# An antibody Fv against a Pol polyprotein from Austropuccinia psidii

Target sequence: MFNRKARIWSKFQKLMYDDSLKDFIENTQKCLNDISAVGIAVEEDILAFSILTKLPEEFHFLIEKATLNAETQGNPNTILNVLHEAALKEEALSMDNTRSLVIKKDNFP

Starting Fv: VH: EVQLVQSGAEVKKPGSSVKVSCKASGGTFSNFVYNWVRQAPGQGLEWMGGIYALNGTTNYAQKFQGRVTITADESTSTAYMELSSLRSEDTAVYFCARQGQYDPSSLRIWGQGTMVTVSS VL: QSVLTQPPSASGTPGLRVTISCSGSSSNIGSNDVNWYQHLPGTAPKLLIHSDDFRRSGVPDRFSGSKSGTSASLAISGLQSEDEADYYCAAVDSSLGGFVFGGGTKLTVL

In silico complex, binder last:
Amino acid sequence: MFNRKARIWSKFQKLMYDDSLKDFIENTQKCLNDISAVGIAVEEDILAFSILTKLPEEFHFLIEKATLNAETQGNPNTILNVLHEAALKEEALSMDNTRSLVIKKDNFP
Amino acid sequence: EVQLVQSGAEVKKPGSSVKVSCKASGGTFSNFVYNWVRQAPGQGLEWMGGIYALNGTTNYAQKFQGRVTITADESTSTAYMELSSLRSEDTAVYFCARQGQYDPSSLRIWGQGTMVTVSS
Amino acid sequence: QSVLTQPPSASGTPGLRVTISCSGSSSNIGSNDVNWYQHLPGTAPKLLIHSDDFRRSGVPDRFSGSKSGTSASLAISGLQSEDEADYYCAAVDSSLGGFVFGGGTKLTVL
Repeated sequence: MFNRKARIWSKFQKLMYDDSLKDFIENTQKCLNDISAVGIAVEEDILAFSILTKLPEEFHFLIEKATLNAETQGNPNTILNVLHEAALKEEALSMDNTRSLVIKKDNFP
Repeated sequence: EVQLVQSGAEVKKPGSSVKVSCKASGGTFSNFVYNWVRQAPGQGLEWMGGIYALNGTTNYAQKFQGRVTITADESTSTAYMELSSLRSEDTAVYFCARQGQYDPSSLRIWGQGTMVTVSS
Repeated sequence: QSVLTQPPSASGTPGLRVTISCSGSSSNIGSNDVNWYQHLPGTAPKLLIHSDDFRRSGVPDRFSGSKSGTSASLAISGLQSEDEADYYCAAVDSSLGGFVFGGGTKLTVL
């Protein structure tokens, strides 16, 4: 029981955004469901803040604009809904633009 | 979304070289690592090497060290793989694949593959 | 031959569950994330599972990954005929300094 809780929490901490909002949303939802099902007691605002730290800076502005106040930003489901709507808009626009210009150091294995 | 489009099939003689291209479209090019993976007929996938497009740093599998050269041209958003001193066992489909930026262990976007046939 | 060891073939009955094993070492699976690729001949490989057990977007939830020690497993429940493909496990090998693949498993749906 305790070892399973630790593994589930560690997997959530390891999760990060890379190249797909859909991947990130789906895997974040899986982690949140597992956290709830195994009974890890954690405040919703801590979960919400943890999700925000996994995202590049360009998504922080989108989330701030869409949520309007701190209470809604402290809700993990609100954050995922904002990201889901952003993913749908990206698909609908069939974009060729470079909305997510990513600047990172190389990281050869 | 981002796509990787590779050059067409090639037929080569033993002892010659081949240079396969991999053009990225629909996104940025420079901040990613591009890898080359091949599959000989009836065989599995085999990693050959990769390049970080921003600064040209390369990493080659030991098996191909000295025969493979991987380059990148930012102005055309194209990565290249050149394999020299070709032998019949180099007959394979050659794939390019873009590595995850934040997850460098994953090959997330793949080109369609380029068949290279080495025969006399 | 391949650094990661997979069975060369597996078979399953439609609607049932099949698993594909992948065995490595401490320098690859033991210390690094496992990825799984589906490869239909004539097409590009497709990333199914990354980071041991995270699904790529658009991959059905009947596909799942797991890892224990230096071994990993891909499971496919509710097996369907379109799941016939070659499946490869992969990881970074810290000792070799690059990607390593399993030899691949040809899955047949009977």

The target was the retrovirus-related Pol polyprotein from transposon TNT 1-94 of Austropuccinia psidii MF-1, possibly a single domain of it. Binder residues carry H: or L: for the heavy or light chain, target residues have no prefix, and numbering is sequential along each chain. All structures and binding outcomes were computed, not measured.

The site combined helical residues, including K11, K14, D23 and N27, with the L15–S20 loop and a C-terminal tail running from about D96. Initially, CDR-L2 lay against the helices, the CDR-H3 backbone hydrogen-bonded to D18, and CDR-H2 gathered around F108. Each trial made three replacements in the working design, the best found up to that point.

## Contacts with the helices, D18 and the tail

In trial 1, H:I51→L, H:Y102→F and L:D33→K were predicted to diminish binding sharply. H:I51 had grazed F108, H:Y102 had rested against Y17 and D18, and L:D33 had formed a salt bridge with K14. The variant could not be placed reliably, but repulsion between the new lysine and K14 was a plausible cause.

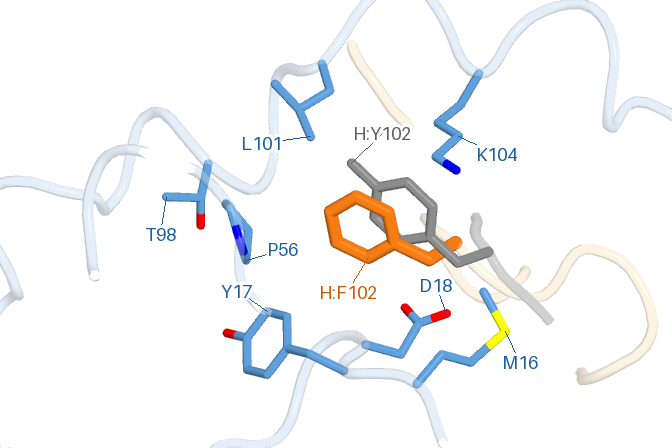
H:Y102→F is shown near Y17, D18 and P56, with the old side chain gray, the new one orange and target residues blue. Each close-up shows one of several predicted models, with close polar atoms joined by dashes; some don't hold up in repeat predictions, and the text doesn't count them.

Trial 2 combined H:T57→S, H:P104→I and L:F54→N, and predicted binding was greatly reduced. H:T57 had contacted F108 and H:P104 had met N107, while the ring of L:F54 had covered K11, L15, N27 and C31. No dependable pose emerged, though a small, polar asparagine would probably cover that patch poorly.

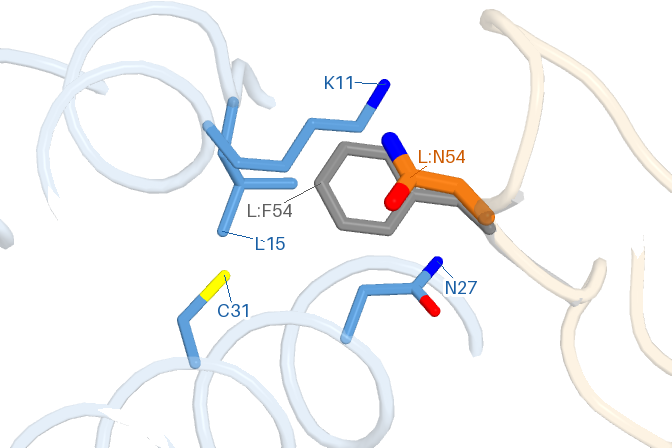
L:F54→N is overlaid on the earlier pose beside K11, L15, N27 and C31.

Trial 3, with H:Y52→F, H:N59→F and L:F54→S, was expected to reduce affinity severely. Both heavy-chain positions had leaned on F108, and the new contacts were uncertain. Removing the L:F54 ring was again a likely contributor.

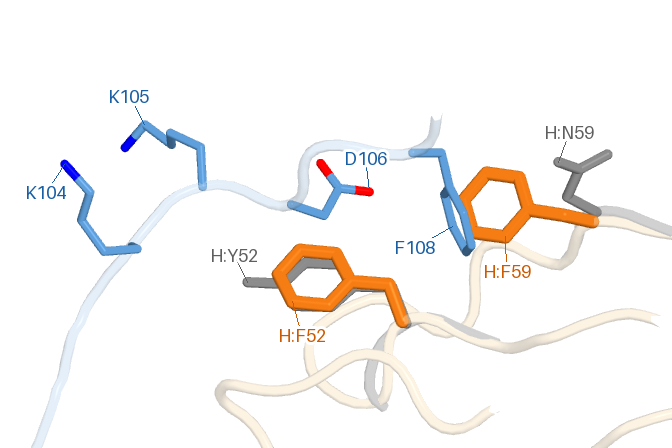
H:Y52→F and H:N59→F are overlaid on the earlier pose near K104 and F108.

With H:G50→S, H:Y102→R and L:D52→K in trial 4, predicted binding was reduced. H:G50 had only brushed F108, whereas L:D52 had paired with both K11 and K14. Reversing its charge probably set up repulsion, although the lack of a reliable complex left the arginine's role near D18 unclear.

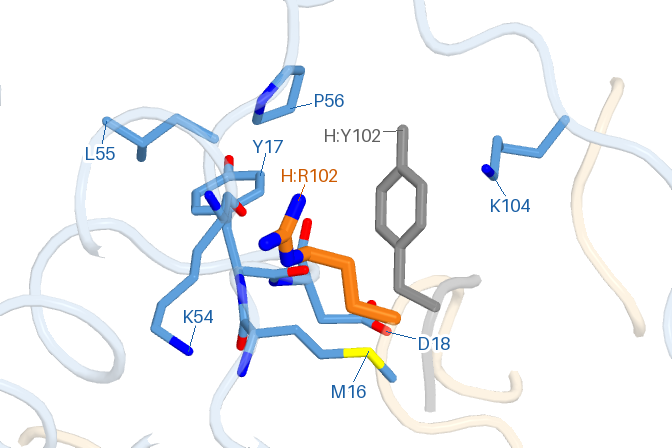
H:Y102→R is superimposed on the earlier pose near M16, D18 and P56.

Trial 5 introduced H:Y52→T, H:D103→E and L:S51→T, and predicted binding was essentially unchanged. In a shifted pose, H:T52 lost the tyrosine's contact with F108, and L:T51 traded a backbone hydrogen bond to K11 for a glancing contact with K14. H:E103 kept the backbone bond to D18, which may explain why a longer side chain was tolerated. The starting Fv remained the working design.

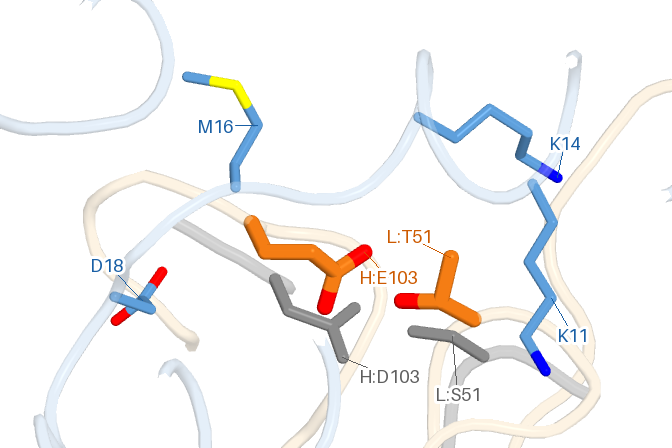
H:D103→E and L:S51→T are shown with K11, K14, M16 and D18.

## The acidic patch around D23

In trial 6, H:G26→K, H:R108→Y and L:H50→T were expected to reduce affinity greatly. H:G26 had made slight contact with D96, as had the framework residue L:H50 with D23 and N27. H:R108 had formed salt bridges with D19 and D23. The variant's placement was uncertain, but a neutral tyrosine could not supply those bridges, which likely mattered.

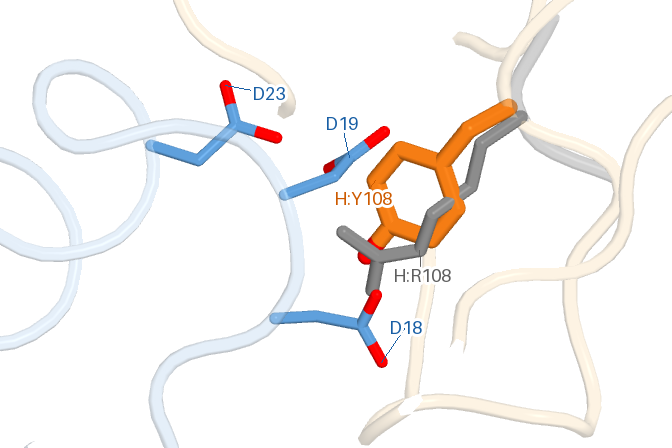
H:R108→Y is overlaid on the earlier pose beside D18, D19 and D23.

Trial 7 tested H:N31→F, L:S57→L and L:G97→V, which were predicted to diminish binding strongly. H:N31 had touched V102, L:G97 had skimmed P109, and L:S57 had sat against K22 and D23 with a backbone bond to D23. Bulkier, nonpolar groups may have crowded these positions, though there was no trustworthy pose to show it.

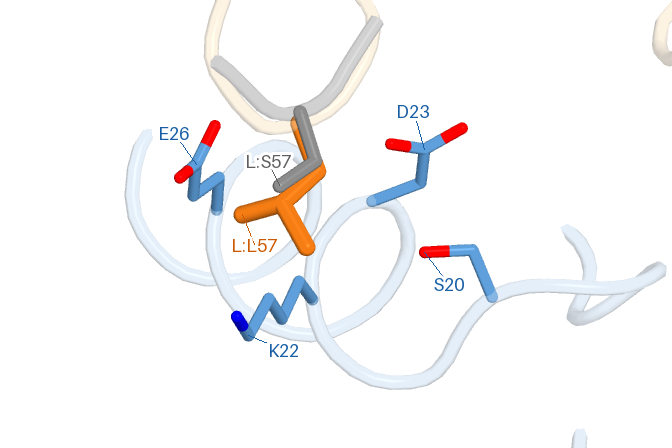
L:S57→L is superimposed on the earlier pose near K22, D23 and E26.

## CDR-H3 and CDR-L2

In trial 8, H:Y102→R, H:D103→T and L:D52→E were expected to enhance affinity greatly. H:R102 kept the backbone bond to D18, lay against M16 and P56 instead of Y17 and D18, and hydrogen-bonded to the backbone of K54. H:T103 also kept its backbone bond to D18 and added a side-chain bond. L:E52 paired with K14 but no longer K11, and L:S57 gained a hydrogen bond to D23.

Exchanging a carboxylate beside D18 for a hydroxyl plausibly relieved repulsion, while arginine offered reach and hydrogen-bond donors. The same arginine had appeared in trial 4, so the accompanying replacements evidently mattered. All three entered the working design.

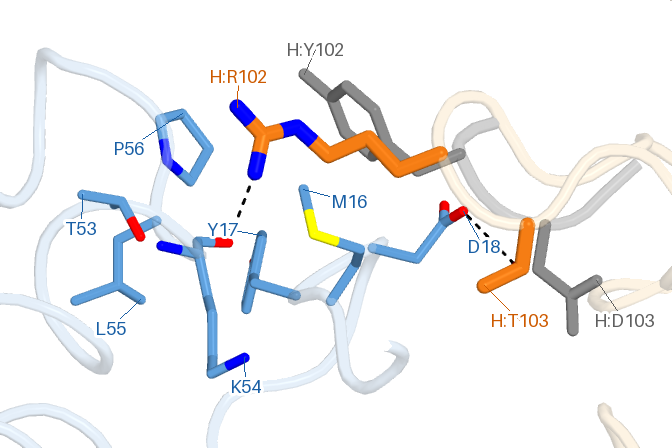
H:Y102→R and H:D103→T are shown with M16, D18, K54 and P56.

Trial 9 made H:G100→P, H:R102→P and L:R55→K, and predicted binding was sharply reduced. H:G100 had grazed D18, while H:R102 and L:R55 had bonded through their backbones to D18 and N27, respectively. No reliable structure resulted. Proline restricts the backbone and lacks an amide hydrogen, so two of them may have disrupted the segment holding D18.

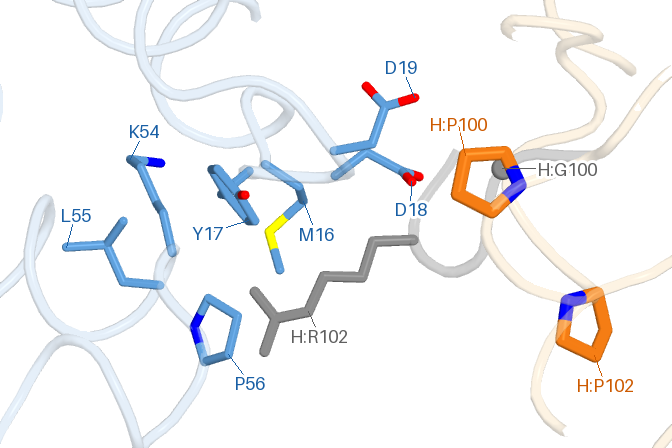
H:R102→P and H:G100→P are overlaid on the earlier pose near M16, D18 and P56.

## The heavy-chain loops and their light-chain neighbors

Trial 10 brought in H:F32→Y, H:V33→T and H:N55→E, which were predicted to boost binding. None of these positions had held a consistent contact in the working design. In the variant's shifted pose, H:T33 hydrogen-bonded to S100 and the L101 backbone while nestling against L101 and V102. H:E55 formed a salt bridge with R99, and H:Y32 lightly touched S100.

Elsewhere, H:Y52 settled against R99 and S100, H:T57 met V102, and L:S57 lost its extra bond to D23. Threonine resembles valine in shape but adds a hydroxyl, which appeared to suit the tail's polar groups, although its share of the gain was not isolated. All three replacements were carried forward.

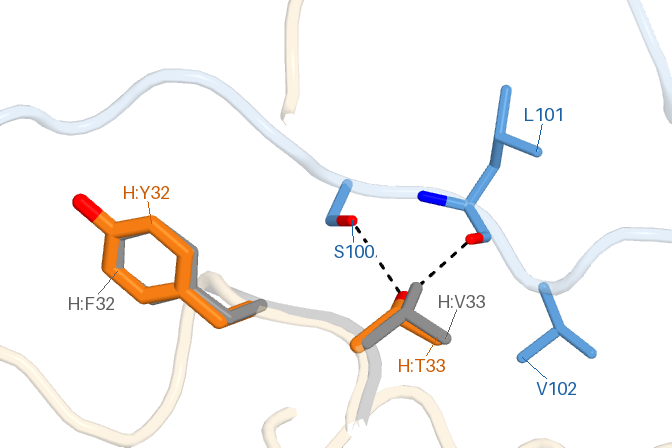
H:V33→T and H:F32→Y are shown near S100, L101 and V102, with the old binder overlaid on the new pose.

In trial 11, H:Y52→F, H:R102→Y and L:F54→L were predicted to diminish binding severely. By then, H:R102 had gained a salt bridge with D96 and a hydrogen bond to T98, linking the D18 loop to the tail. Tyrosine could not keep that charge pair. Losing the H:Y52 hydroxyl near R99 or the L:F54 ring against the helices may also have contributed, but the new contacts were unresolved.

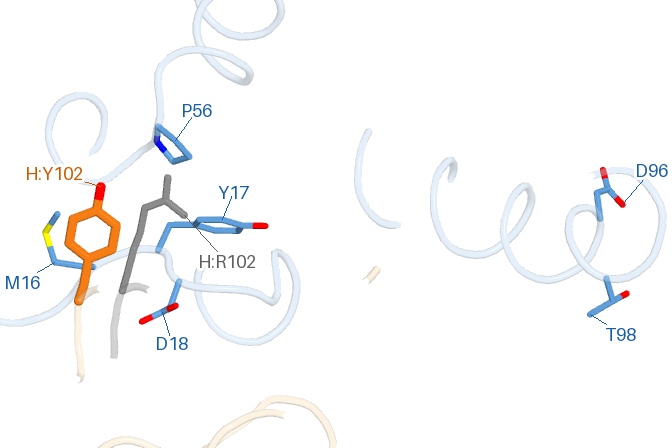
H:R102→Y is shown among M16, D18, P56, D96 and T98.

After H:R98→T, H:R102→D and L:G97→S in trial 12, predicted binding was greatly reduced. H:R98 had only brushed D19, and L:G97 had skimmed I103 to K105. Although the pose was uncertain, an aspartate in place of H:R102 would probably be repelled by D18 and D96.

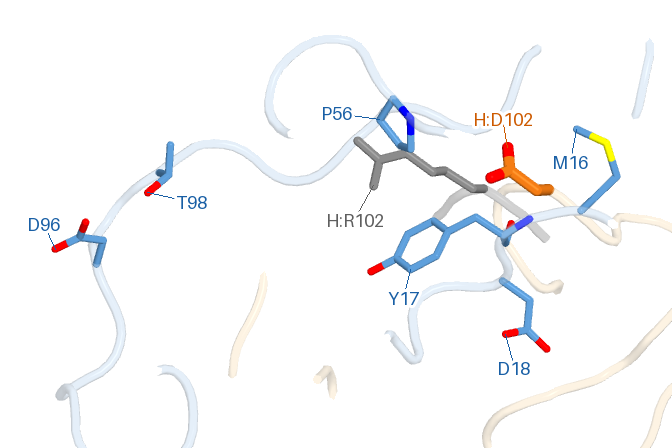
H:R102→D is shown beside Y17, D18, D96 and T98.

Trial 13 combined H:Y32→Q, H:T33→V and L:E52→D and was expected to reduce affinity sharply. Valine removed the hydroxyl that had bonded to S100 and L101, glutamine replaced a ring near S100, and aspartate shortened the partner of K14. No convincing complex was obtained. H:V33 and L:D52 had both been accommodated in the starting Fv, so the contacts did not fully explain a loss this large.

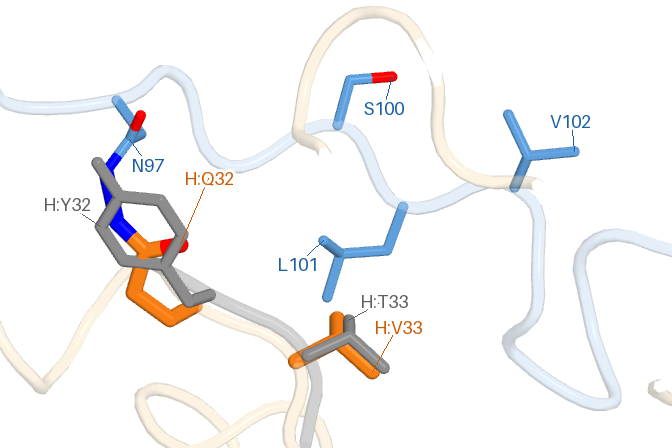
H:T33→V and H:Y32→Q are shown with N97, S100, L101 and V102.

## Polar contacts across the site

Trial 14 tested H:Q99→T, H:T103→Q and L:R55→E, which were predicted to diminish binding strongly. H:Q99 had reached the L101 backbone and I103, H:T103 had bonded to D18, and the L:R55 backbone had bonded to N27. The variant had no dependable placement. Altered side-chain lengths may have misaligned the heavy-chain bonds, while the backbone contact said little about the charge reversal.

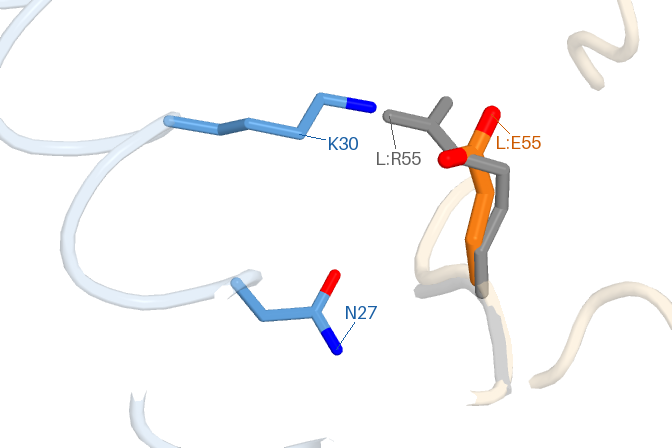
L:R55→E is shown near N27 and K30.

With H:R108→K, L:S57→G and L:G97→I in trial 15, predicted binding was severely reduced. H:R108 had bridged D18, D19 and D23, and L:S57 had hydrogen-bonded to E26. Lysine may span three carboxylates less well than arginine, glycine has no hydroxyl, and isoleucine could crowd I103 to K105. With the pose uncertain, these possibilities remained open.

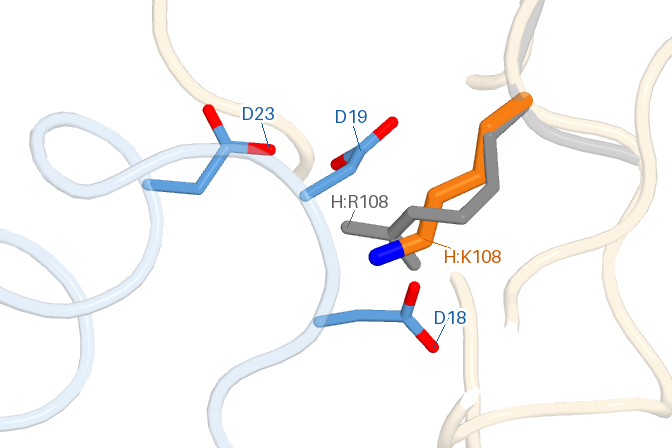
H:R108→K is overlaid on the earlier pose beside D18, D19 and D23.

In trial 16, H:N31→K, H:Q101→R and H:T103→S were expected to reduce affinity. H:K31 replaced faint tail contacts with a bond to the D96 backbone, and H:R101 kept bonds to D18 and T98 while adding a salt bridge and a hydrogen bond with D96. However, H:S103 retained only its backbone bond to D18, H:T33 lost its backbone bond to S100, and H:Y52 came away from R99. These losses apparently outweighed the additions.

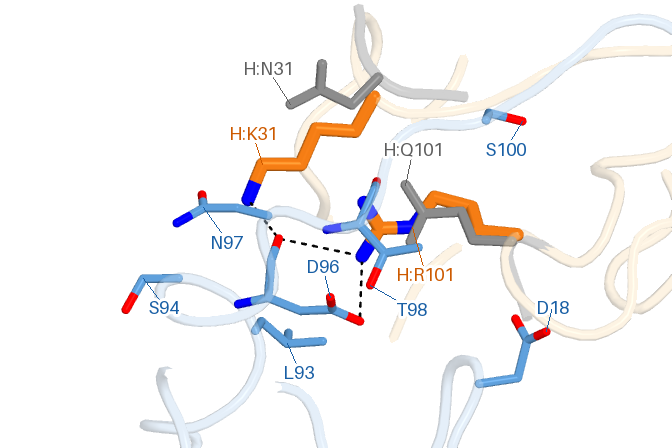
H:Q101→R and H:N31→K are shown with D18, D96, T98 and S100.

## The complete interface

The best design came from trial 10 and carried H:F32→Y, H:V33→T, H:N55→E, H:Y102→R, H:D103→T and L:D52→E. Its predicted binding was greatly improved over the start, and its interface was modelled with moderate confidence.

Final Fv: VH: EVQLVQSGAEVKKPGSSVKVSCKASGGTFSNYTYNWVRQAPGQGLEWMGGIYALEGTTNYAQKFQGRVTITADESTSTAYMELSSLRSEDTAVYFCARQGQRTPSSLRIWGQGTMVTVSS VL: QSVLTQPPSASGTPGLRVTISCSGSSSNIGSNDVNWYQHLPGTAPKLLIHSEDFRRSGVPDRFSGSKSGTSASLAISGLQSEDEADYYCAAVDSSLGGFVFGGGTKLTVL

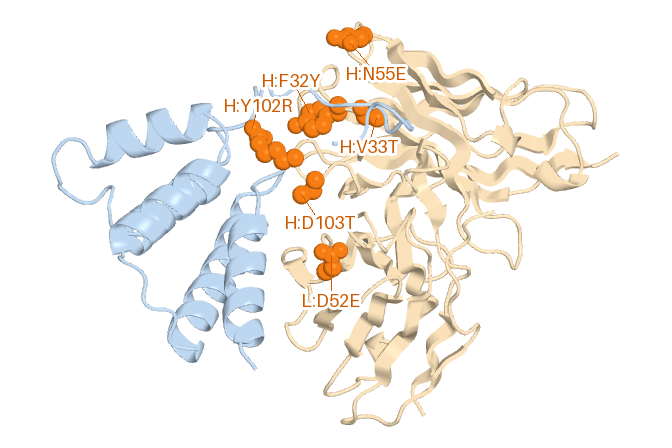
The final complex is shown with the target pale blue, the binder pale orange and side chains that differ from the start as orange spheres.

Because replacements came in groups, preferences at single positions remained inferences. The predictions favored a CDR-H3 that held D18 through its backbone, with arginine at H:102 reaching D96, threonine at H:103 bonding to D18, and arginine at H:108 spanning the acidic patch. Along the tail, they favored a small hydroxyl-bearing residue at H:33, an acid at H:55 opposite R99, and glutamine at H:99. Against the helices, they favored acids at L:33 and L:52 facing K14, an aromatic ring at L:54, and serine at L:57.

They disfavored combinations that placed lysines opposite K11 and K14, an acid at H:102 or prolines in the segment holding D18, as well as those that added salt bridges at the cost of existing hydrogen bonds and packing.